Designing a nanobody against an Aeromonas HNH endonuclease

The target is an HNH endonuclease from Aeromonas, possibly one domain of it: MGKIAKQRHQAAVRQSFHCFYCGLPMWEASPAALMHQYRLTPAEARMLQCTGEHLQPRSNGGSNQPANIVAACRHCNDTRHKTPKVLSPEQYQKKVRARVGKV

The starting nanobody is: QVQLQESGGGLVQTGGSLRLSCKASGRTSGIKEVAWSRQAPGKQREFVASIIIAFDYTYYSGSVKGRFTVSRDNAKETVYLQMNDLKPEDSAVYYCAALRRMEPRGSLDNVDYWGRGTQVTVSS

Predicted starting complex, target first:
Amino acid sequence: MGKIAKQRHQAAVRQSFHCFYCGLPMWEASPAALMHQYRLTPAEARMLQCTGEHLQPRSNGGSNQPANIVAACRHCNDTRHKTPKVLSPEQYQKKVRARVGKV
Amino acid sequence: QVQLQESGGGLVQTGGSLRLSCKASGRTSGIKEVAWSRQAPGKQREFVASIIIAFDYTYYSGSVKGRFTVSRDNAKETVYLQMNDLKPEDSAVYYCAALRRMEPRGSLDNVDYWGRGTQVTVSS
Repeated sequence: MGKIAKQRHQAAVRQSFHCFYCGLPMWEASPAALMHQYRLTPAEARMLQCTGEHLQPRSNGGSNQPANIVAACRHCNDTRHKTPKVLSPEQYQKKVRARVGKV
Repeated sequence: QVQLQESGGGLVQTGGSLRLSCKASGRTSGIKEVAWSRQAPGKQREFVASIIIAFDYTYYSGSVKGRFTVSRDNAKETVYLQMNDLKPEDSAVYYCAALRRMEPRGSLDNVDYWGRGTQVTVSS
């Protein structure tokens, strides 16, 4: 197993640095380029920080293999984990991508 | 693939209020941002306001900030523009726009879908 940060980075590369859930662009080392490109406030940019997510959690037998790791923005990661009924990554992706339309 | 339909325009007195609606239908999954623009006769189309769907983050042009509010109702697949303290210079056709990619805030350069527009006329 490599370090989690390496697996997160590899996932982000596979996803073209777009969040697995919401599809918005993410940053890893510095928000500066994203803030300039999209005219974001520091608070908005912080929510687009890249994080790593296990598709199957380690507590349920999930591994750190590349197929089980996705990159997600801080906002989506935080929001999914803070609900009383935590949706699976696939369920949450479907919900987030349908925010203009019905869930 | 996506249809946008604006409604709620009309004639209103200076100082009045209107609420515009933009209903999205079709393949709406993956829309990242919805924006409002307007165009008055003889003028260039201008950005009015927008909302980033995932976060409900809003952004306003200087000319409308403090008077207009963008919101959305996910159950109705609708984005709203509440326009308060209307002035004659707010008279225009208002257009809803949808974007599948995040763009620089306030930009209309790469809109994926446009609505047909709704007329707002503010009388003296």

The site on the target includes a largely hydrophobic patch around L24, M47, L48 and H75, a neighboring stretch with Y38, R39 and E44, and the tail from A98 to V103. All structures and binding effects here come from computation, not experiment. Mutations are always in the binder, which is numbered sequentially rather than by an antibody scheme. Each variant is made from the best design so far and compared with it.

Q: Binder G30 in CDR1 grazes target R97, and F55 in CDR2 rests against target L24, L48, C73 and H75. R105 in CDR3 hydrogen-bonds to target Y38 and R39 and forms a salt bridge with E44. What does G30S+F55A+R105L do?

A: It is computed to be strongly unfavorable, and no reliable pose emerges. Losing both a large hydrophobic group and a charge pair may be responsible.

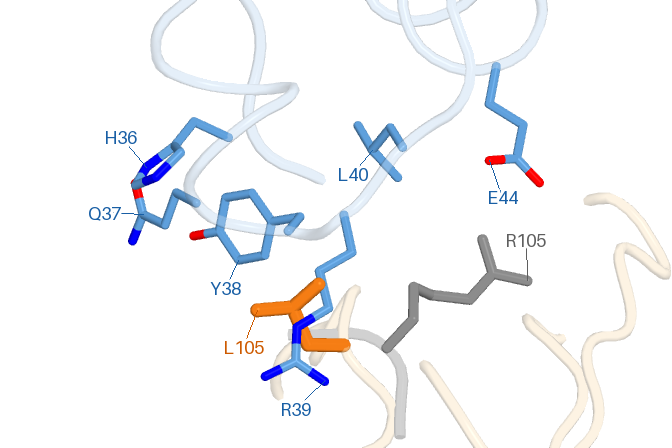
R105L overlaid on the earlier pose near target Y38, R39 and E44, with the old side chain gray, the new one orange and target residues blue. Here and below, any dashes link polar atoms that lie close in one sampled model; the text counts only contacts that most of the models share.

Q: Binder I53 in CDR2 lies against target R99 and V100, with a backbone hydrogen bond to R99. What if it changes along with F55 and R105, in I53Y+F55T+R105T?

A: The result is computed to be unfavorable. The binder docks differently: Y53 finds no lasting partner, T55 meets target Y38, and T105 meets V96. The threonines may be too small to maintain the original contacts.

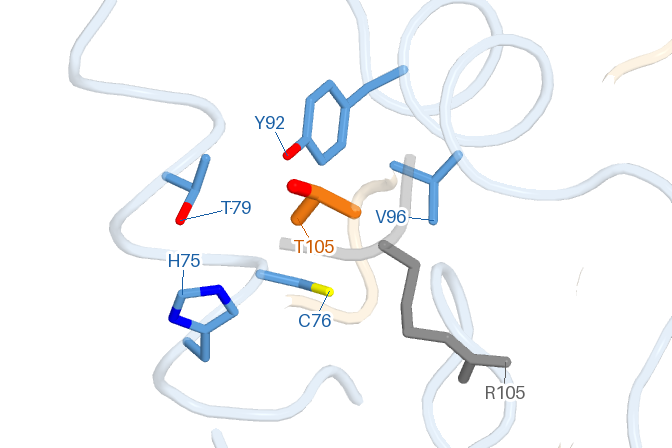
R105T near target H75, Y92 and V96, with the old binder overlaid on the new pose.

Q: Binder T28 in CDR1 brushes target V100 and G101. In CDR2, I52 brushes target L24, while A54 touches C22 and hydrogen-bonds through the backbone to R99. How does T28K+I52T+A54W fare?

A: This variant is computed to be highly unfavorable and has no dependable pose. Tryptophan may crowd the alanine's space, though it is not tested alone.

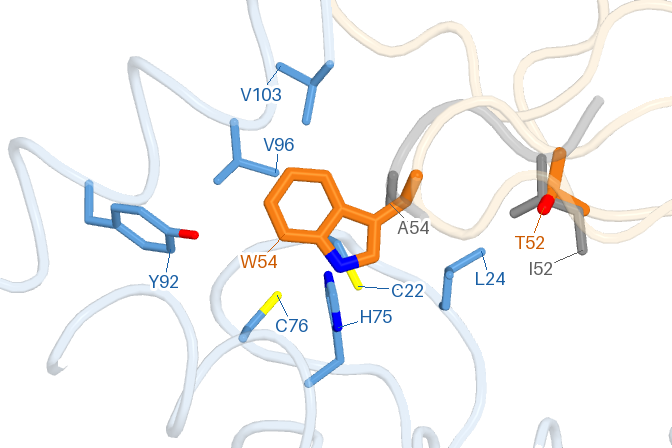
A54W and I52T near target C22, L24 and H75.

Q: Binder P104 in CDR3 only skims target Q37, Y38 and R39. What happens with P104D?

A: The single mutation is computed to be strongly unfavorable, leaving the pose uncertain. Such light contacts do not explain the loss, but proline's rigid ring may shape the loop that presents binder M102 and R105.

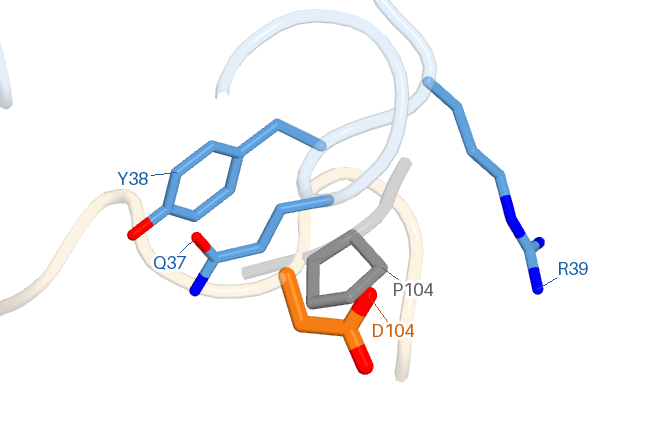
P104D overlaid on the earlier pose beside target Q37, Y38 and R39.

Q: What about T28V alone, at the edge of target V100 and G101?

A: It is computed to be neutral and is not kept. Valine, similar in shape to threonine, settles against target G101 and K102, so the hydroxyl appears dispensable.

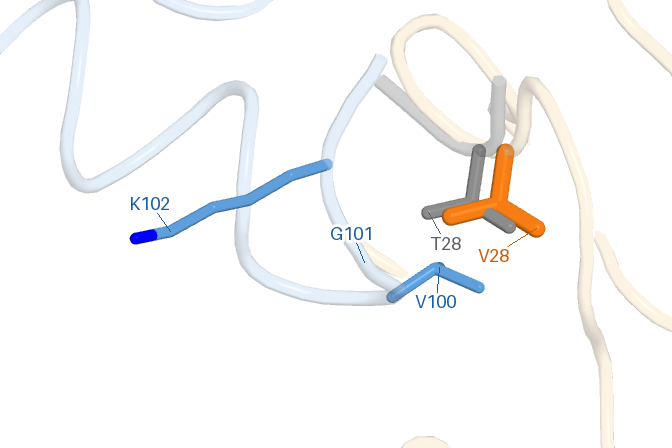
T28V beside target V100, G101 and K102.

Q: Binder K32 in CDR1 lies against target G23 and L24. What comes of K32L+I53E+R105D, which also alters the contacts with target R99 and E44?

A: The combination is computed to be very unfavorable, with no convincing pose. In the original arrangement, D105 would face the like charge of target E44, one plausible cause among several.

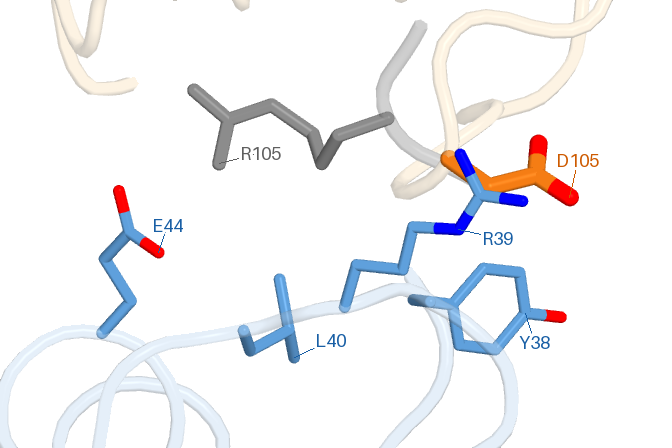
R105D overlaid on the earlier pose near target Y38, R39 and E44.

Q: Binder D56 in CDR2 forms a salt bridge with target R99, and G30 grazes target R97. What is the effect of G30T+D56N?

A: It is computed to be strongly unfavorable, and the binder cannot be placed reliably. Asparagine removes the charge, but threonine may also restrict a backbone that glycine leaves flexible. Either could matter.

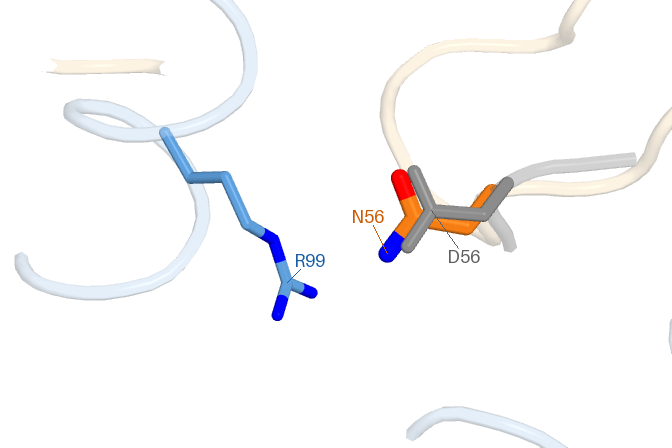
D56N beside target R99.

Q: How does T28N compare with the threonine that brushes target V100 and G101?

A: It is computed to make little difference and is set aside. N28 touches target G101. The position seems to accept modest side chains, polar or not.

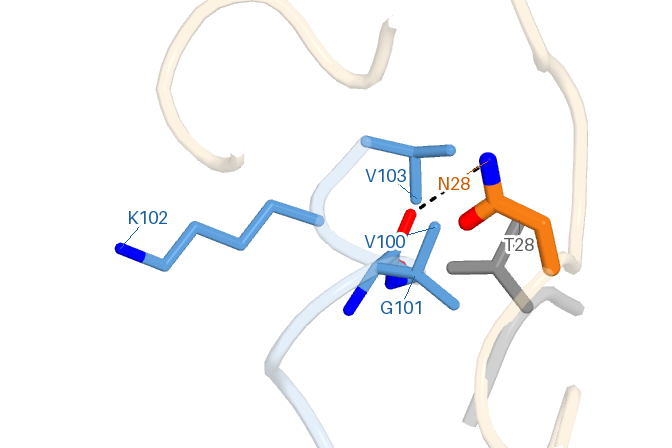
T28N beside target V100 through V103.

Q: Binder I53 contacts the target's tail, and F55 covers its hydrophobic patch. What does I53V+F55L do?

A: The pair is computed to be about neutral, so the starting design stays. V53 only skims target R99 and V100, while L55 contacts target L24, M47, L48 and H75. Binder I52 gains packing on target L24, and D56 loses its salt bridge. Gains and losses may cancel, and an aromatic ring at 55 appears unnecessary.

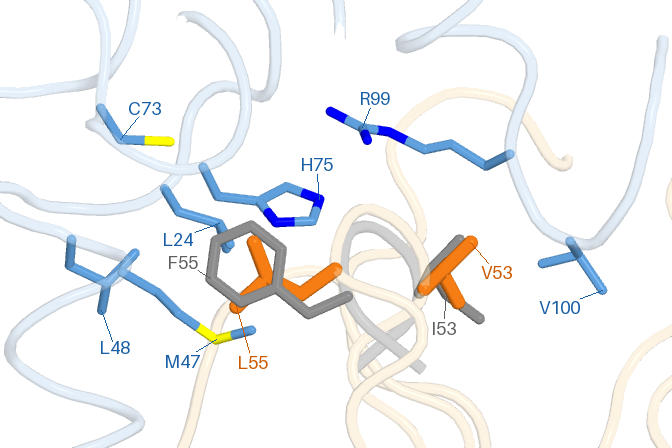
F55L and I53V near target L24, M47, L48, H75, R99 and V100.

Q: Binder I31 in CDR1 rests on target V100, K32 on G23 and L24, and F55 on the patch. What follows from I31S+K32R+F55G?

A: The outcome is computed to be severely unfavorable, without a trustworthy pose. Removing two hydrophobic side chains at once probably leaves too little surface to bury.

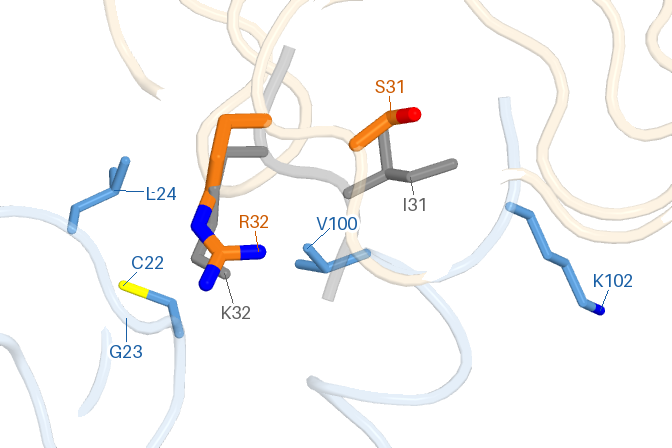
K32R and I31S near target G23, L24 and V100.

Q: Binder S29 in CDR1 grazes target R97, A54 touches C22 and R99, and P104 skims Q37 through R39. How does S29T+A54D+P104Y turn out?

A: It is computed to be unfavorable. In a different pose, Y104 takes over target L24, M47 and H75, D54 just reaches Y38, and T29 has no stable contact. The tyrosine may compete with CDR2 for the patch.

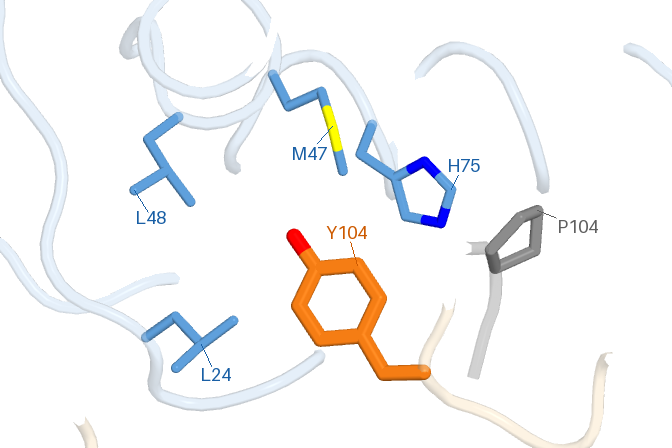
P104Y near target L24, M47, L48 and H75, with the old binder overlaid on the new pose.

Q: Binder T28 borders the target's tail, while K32 and, more lightly, I52 touch target L24. What about T28V+K32L+I52E?

A: This set is computed to be strongly unfavorable and yields no reliable pose. T28V is neutral alone, which points to the other two. Glutamate beside a hydrophobic leucine could be costly.

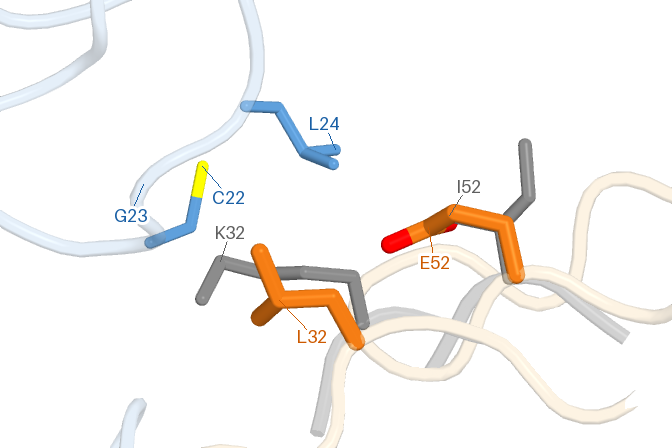
K32L and I52E near target C22, G23 and L24.

Q: Binder Y57 in CDR2 and R105 both contact target E44, and K32 contacts G23 and L24. What does K32S+Y57R+R105K do?

A: It is computed to be highly unfavorable, with the pose unresolved. Positive charges at 57 and 105 do not suffice here, perhaps because shape matters too or because K32 is lost.

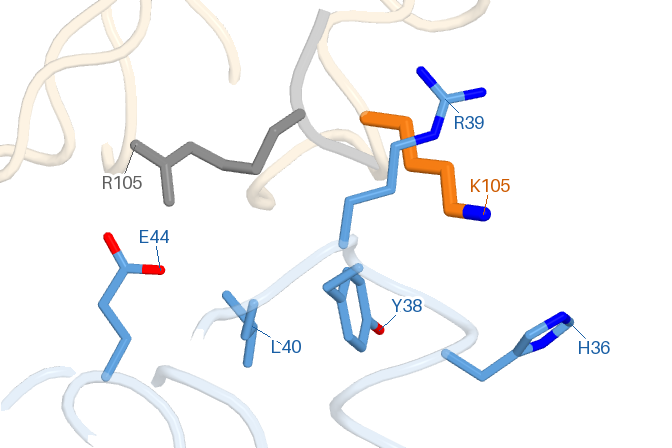
R105K overlaid on the earlier pose near target Y38, R39 and E44.

Q: Binder E103 in CDR3 grazes target Y38, T28 borders the tail, and F55 covers the patch. What is the effect of T28V+F55L+E103L?

A: It is computed to be favorable and becomes the best design so far. L55 fits against target L24, M47, L48 and H75, while V28 and L103 make only light contacts. Binder I52 gains packing on target L24, binder M102 reaches target L48, and binder Y57 hydrogen-bonds to target E44, although D56 loses its salt bridge. Fuller coverage of the patch may help, but no single mutation can be credited.

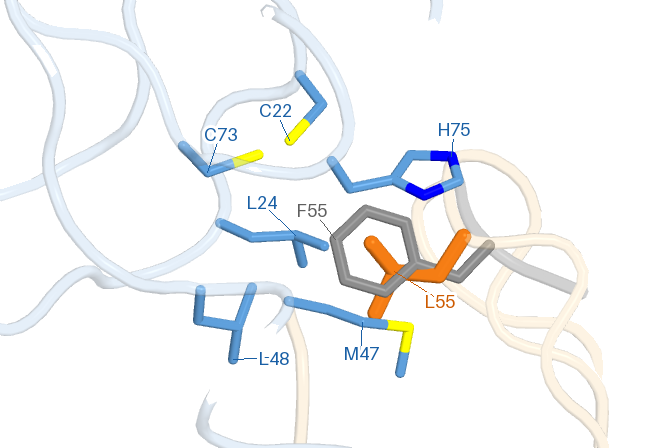
F55L among target L24, M47, L48, C73 and H75.

Q: Binder S29 now grazes target R99, and D109 in CDR3 has no lasting target contact. What happens with S29T+D109G?

A: The pair is computed to be favorable and is carried forward. T29 forms a backbone hydrogen bond with target G101, binder I31 forms one with V100, and framework R72 bonds to the backbone of target K102. A better hold on the tail is a likely reason. G109 stays out of contact, so any contribution is presumably indirect.

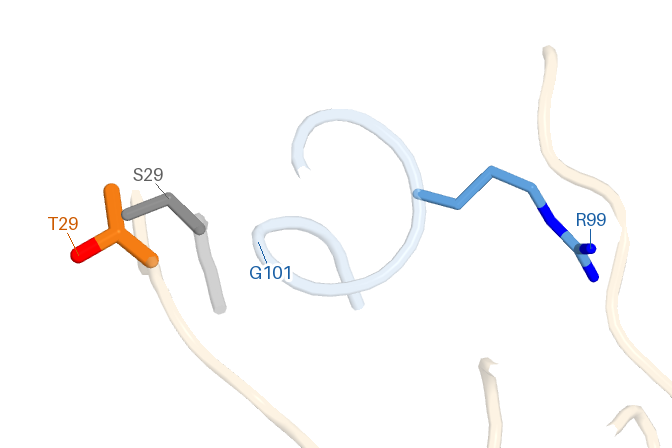
S29T beside target R99 and G101.

Q: Binder L55 contacts target L24, M47, L48 and H75, and Y59 in CDR2 brushes E44. How does L55I+Y59F fare?

A: It is computed to be strongly unfavorable and is dropped. I55 keeps target L24 and H75 but loses M47 and L48, and F59 has no stable contact. Isoleucine branches closer to the backbone and may fit less well, though the missing tyrosine hydroxyl could also count.

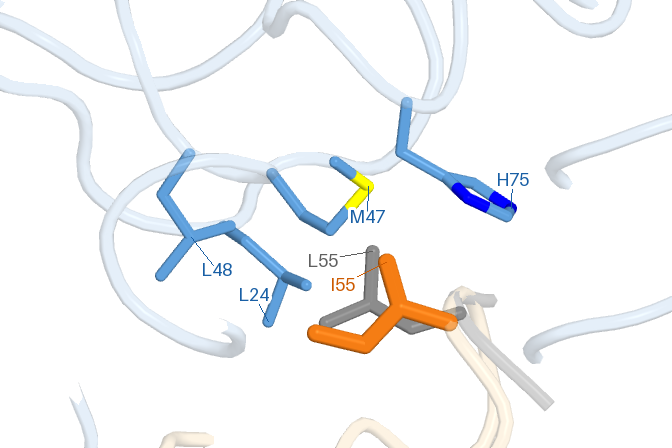
L55I among target L24, M47, L48 and H75.

Q: Binder Y57 hydrogen-bonds to target E44 and lies against E44 and M47. What does Y57L do?

A: The mutation is computed to be favorable and is kept. L57 retains only packing on target E44, and the pose shifts. Binder A24 now touches target V100 and binder V28 forms a backbone hydrogen bond with it, while several earlier tail contacts disappear and binder R27 nears the like charge of target R99. The local contacts do not explain the gain, but the smaller side chain may let the binder settle differently.

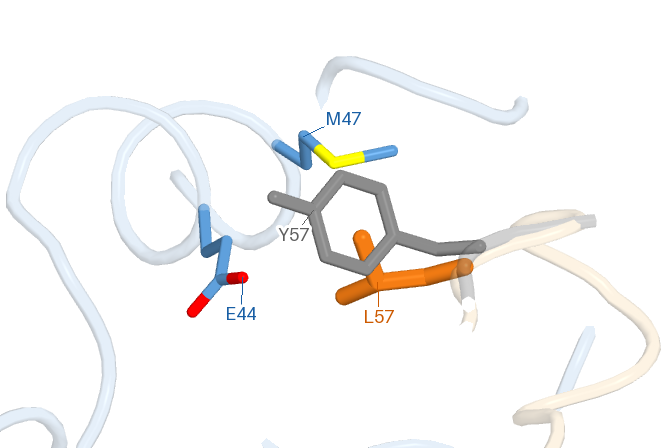
Y57L beside target E44 and M47.

The best design overall carries T28V+S29T+F55L+Y57L+E103L+D109G. It has a confidently modelled interface and is computed to be far more favorable than the start: QVQLQESGGGLVQTGGSLRLSCKASGRVTGIKEVAWSRQAPGKQREFVASIIIALDLTYYSGSVKGRFTVSRDNAKETVYLQMNDLKPEDSAVYYCAALRRMLPRGSLGNVDYWGRGTQVTVSS

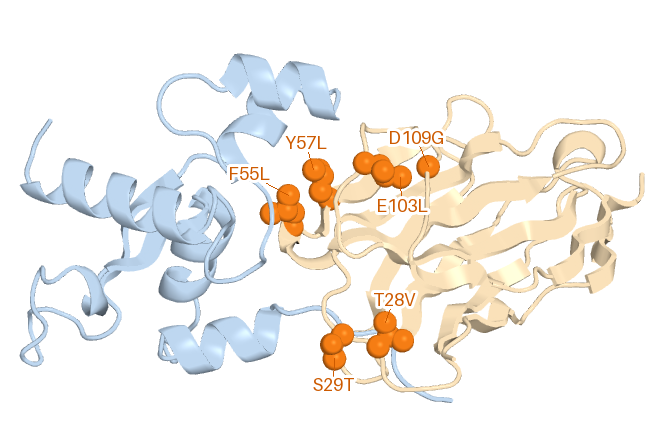
The whole final complex, with the target pale blue, the binder pale orange and side chains that differ from the start as orange spheres.

For this target, the predictions favor hydrophobic cover of the L24 patch, with leucine at binder 55 supported by I52, M102 and K32, a small alanine at 54 and leucine rather than tyrosine at 57. They favor backbone hydrogen bonds from binder 24, 28, 30, 31 and 77 to the target's tail, plus a salt bridge between binder E77 and target R99. Binder P104 and R105 hold target Y38 and R39.

The predictions argue against aspartate at 104. On weaker evidence from combined mutations, they also disfavor tiny side chains or isoleucine at 55, acidic residues at 52 to 54, and replacing G30, K32 or R105.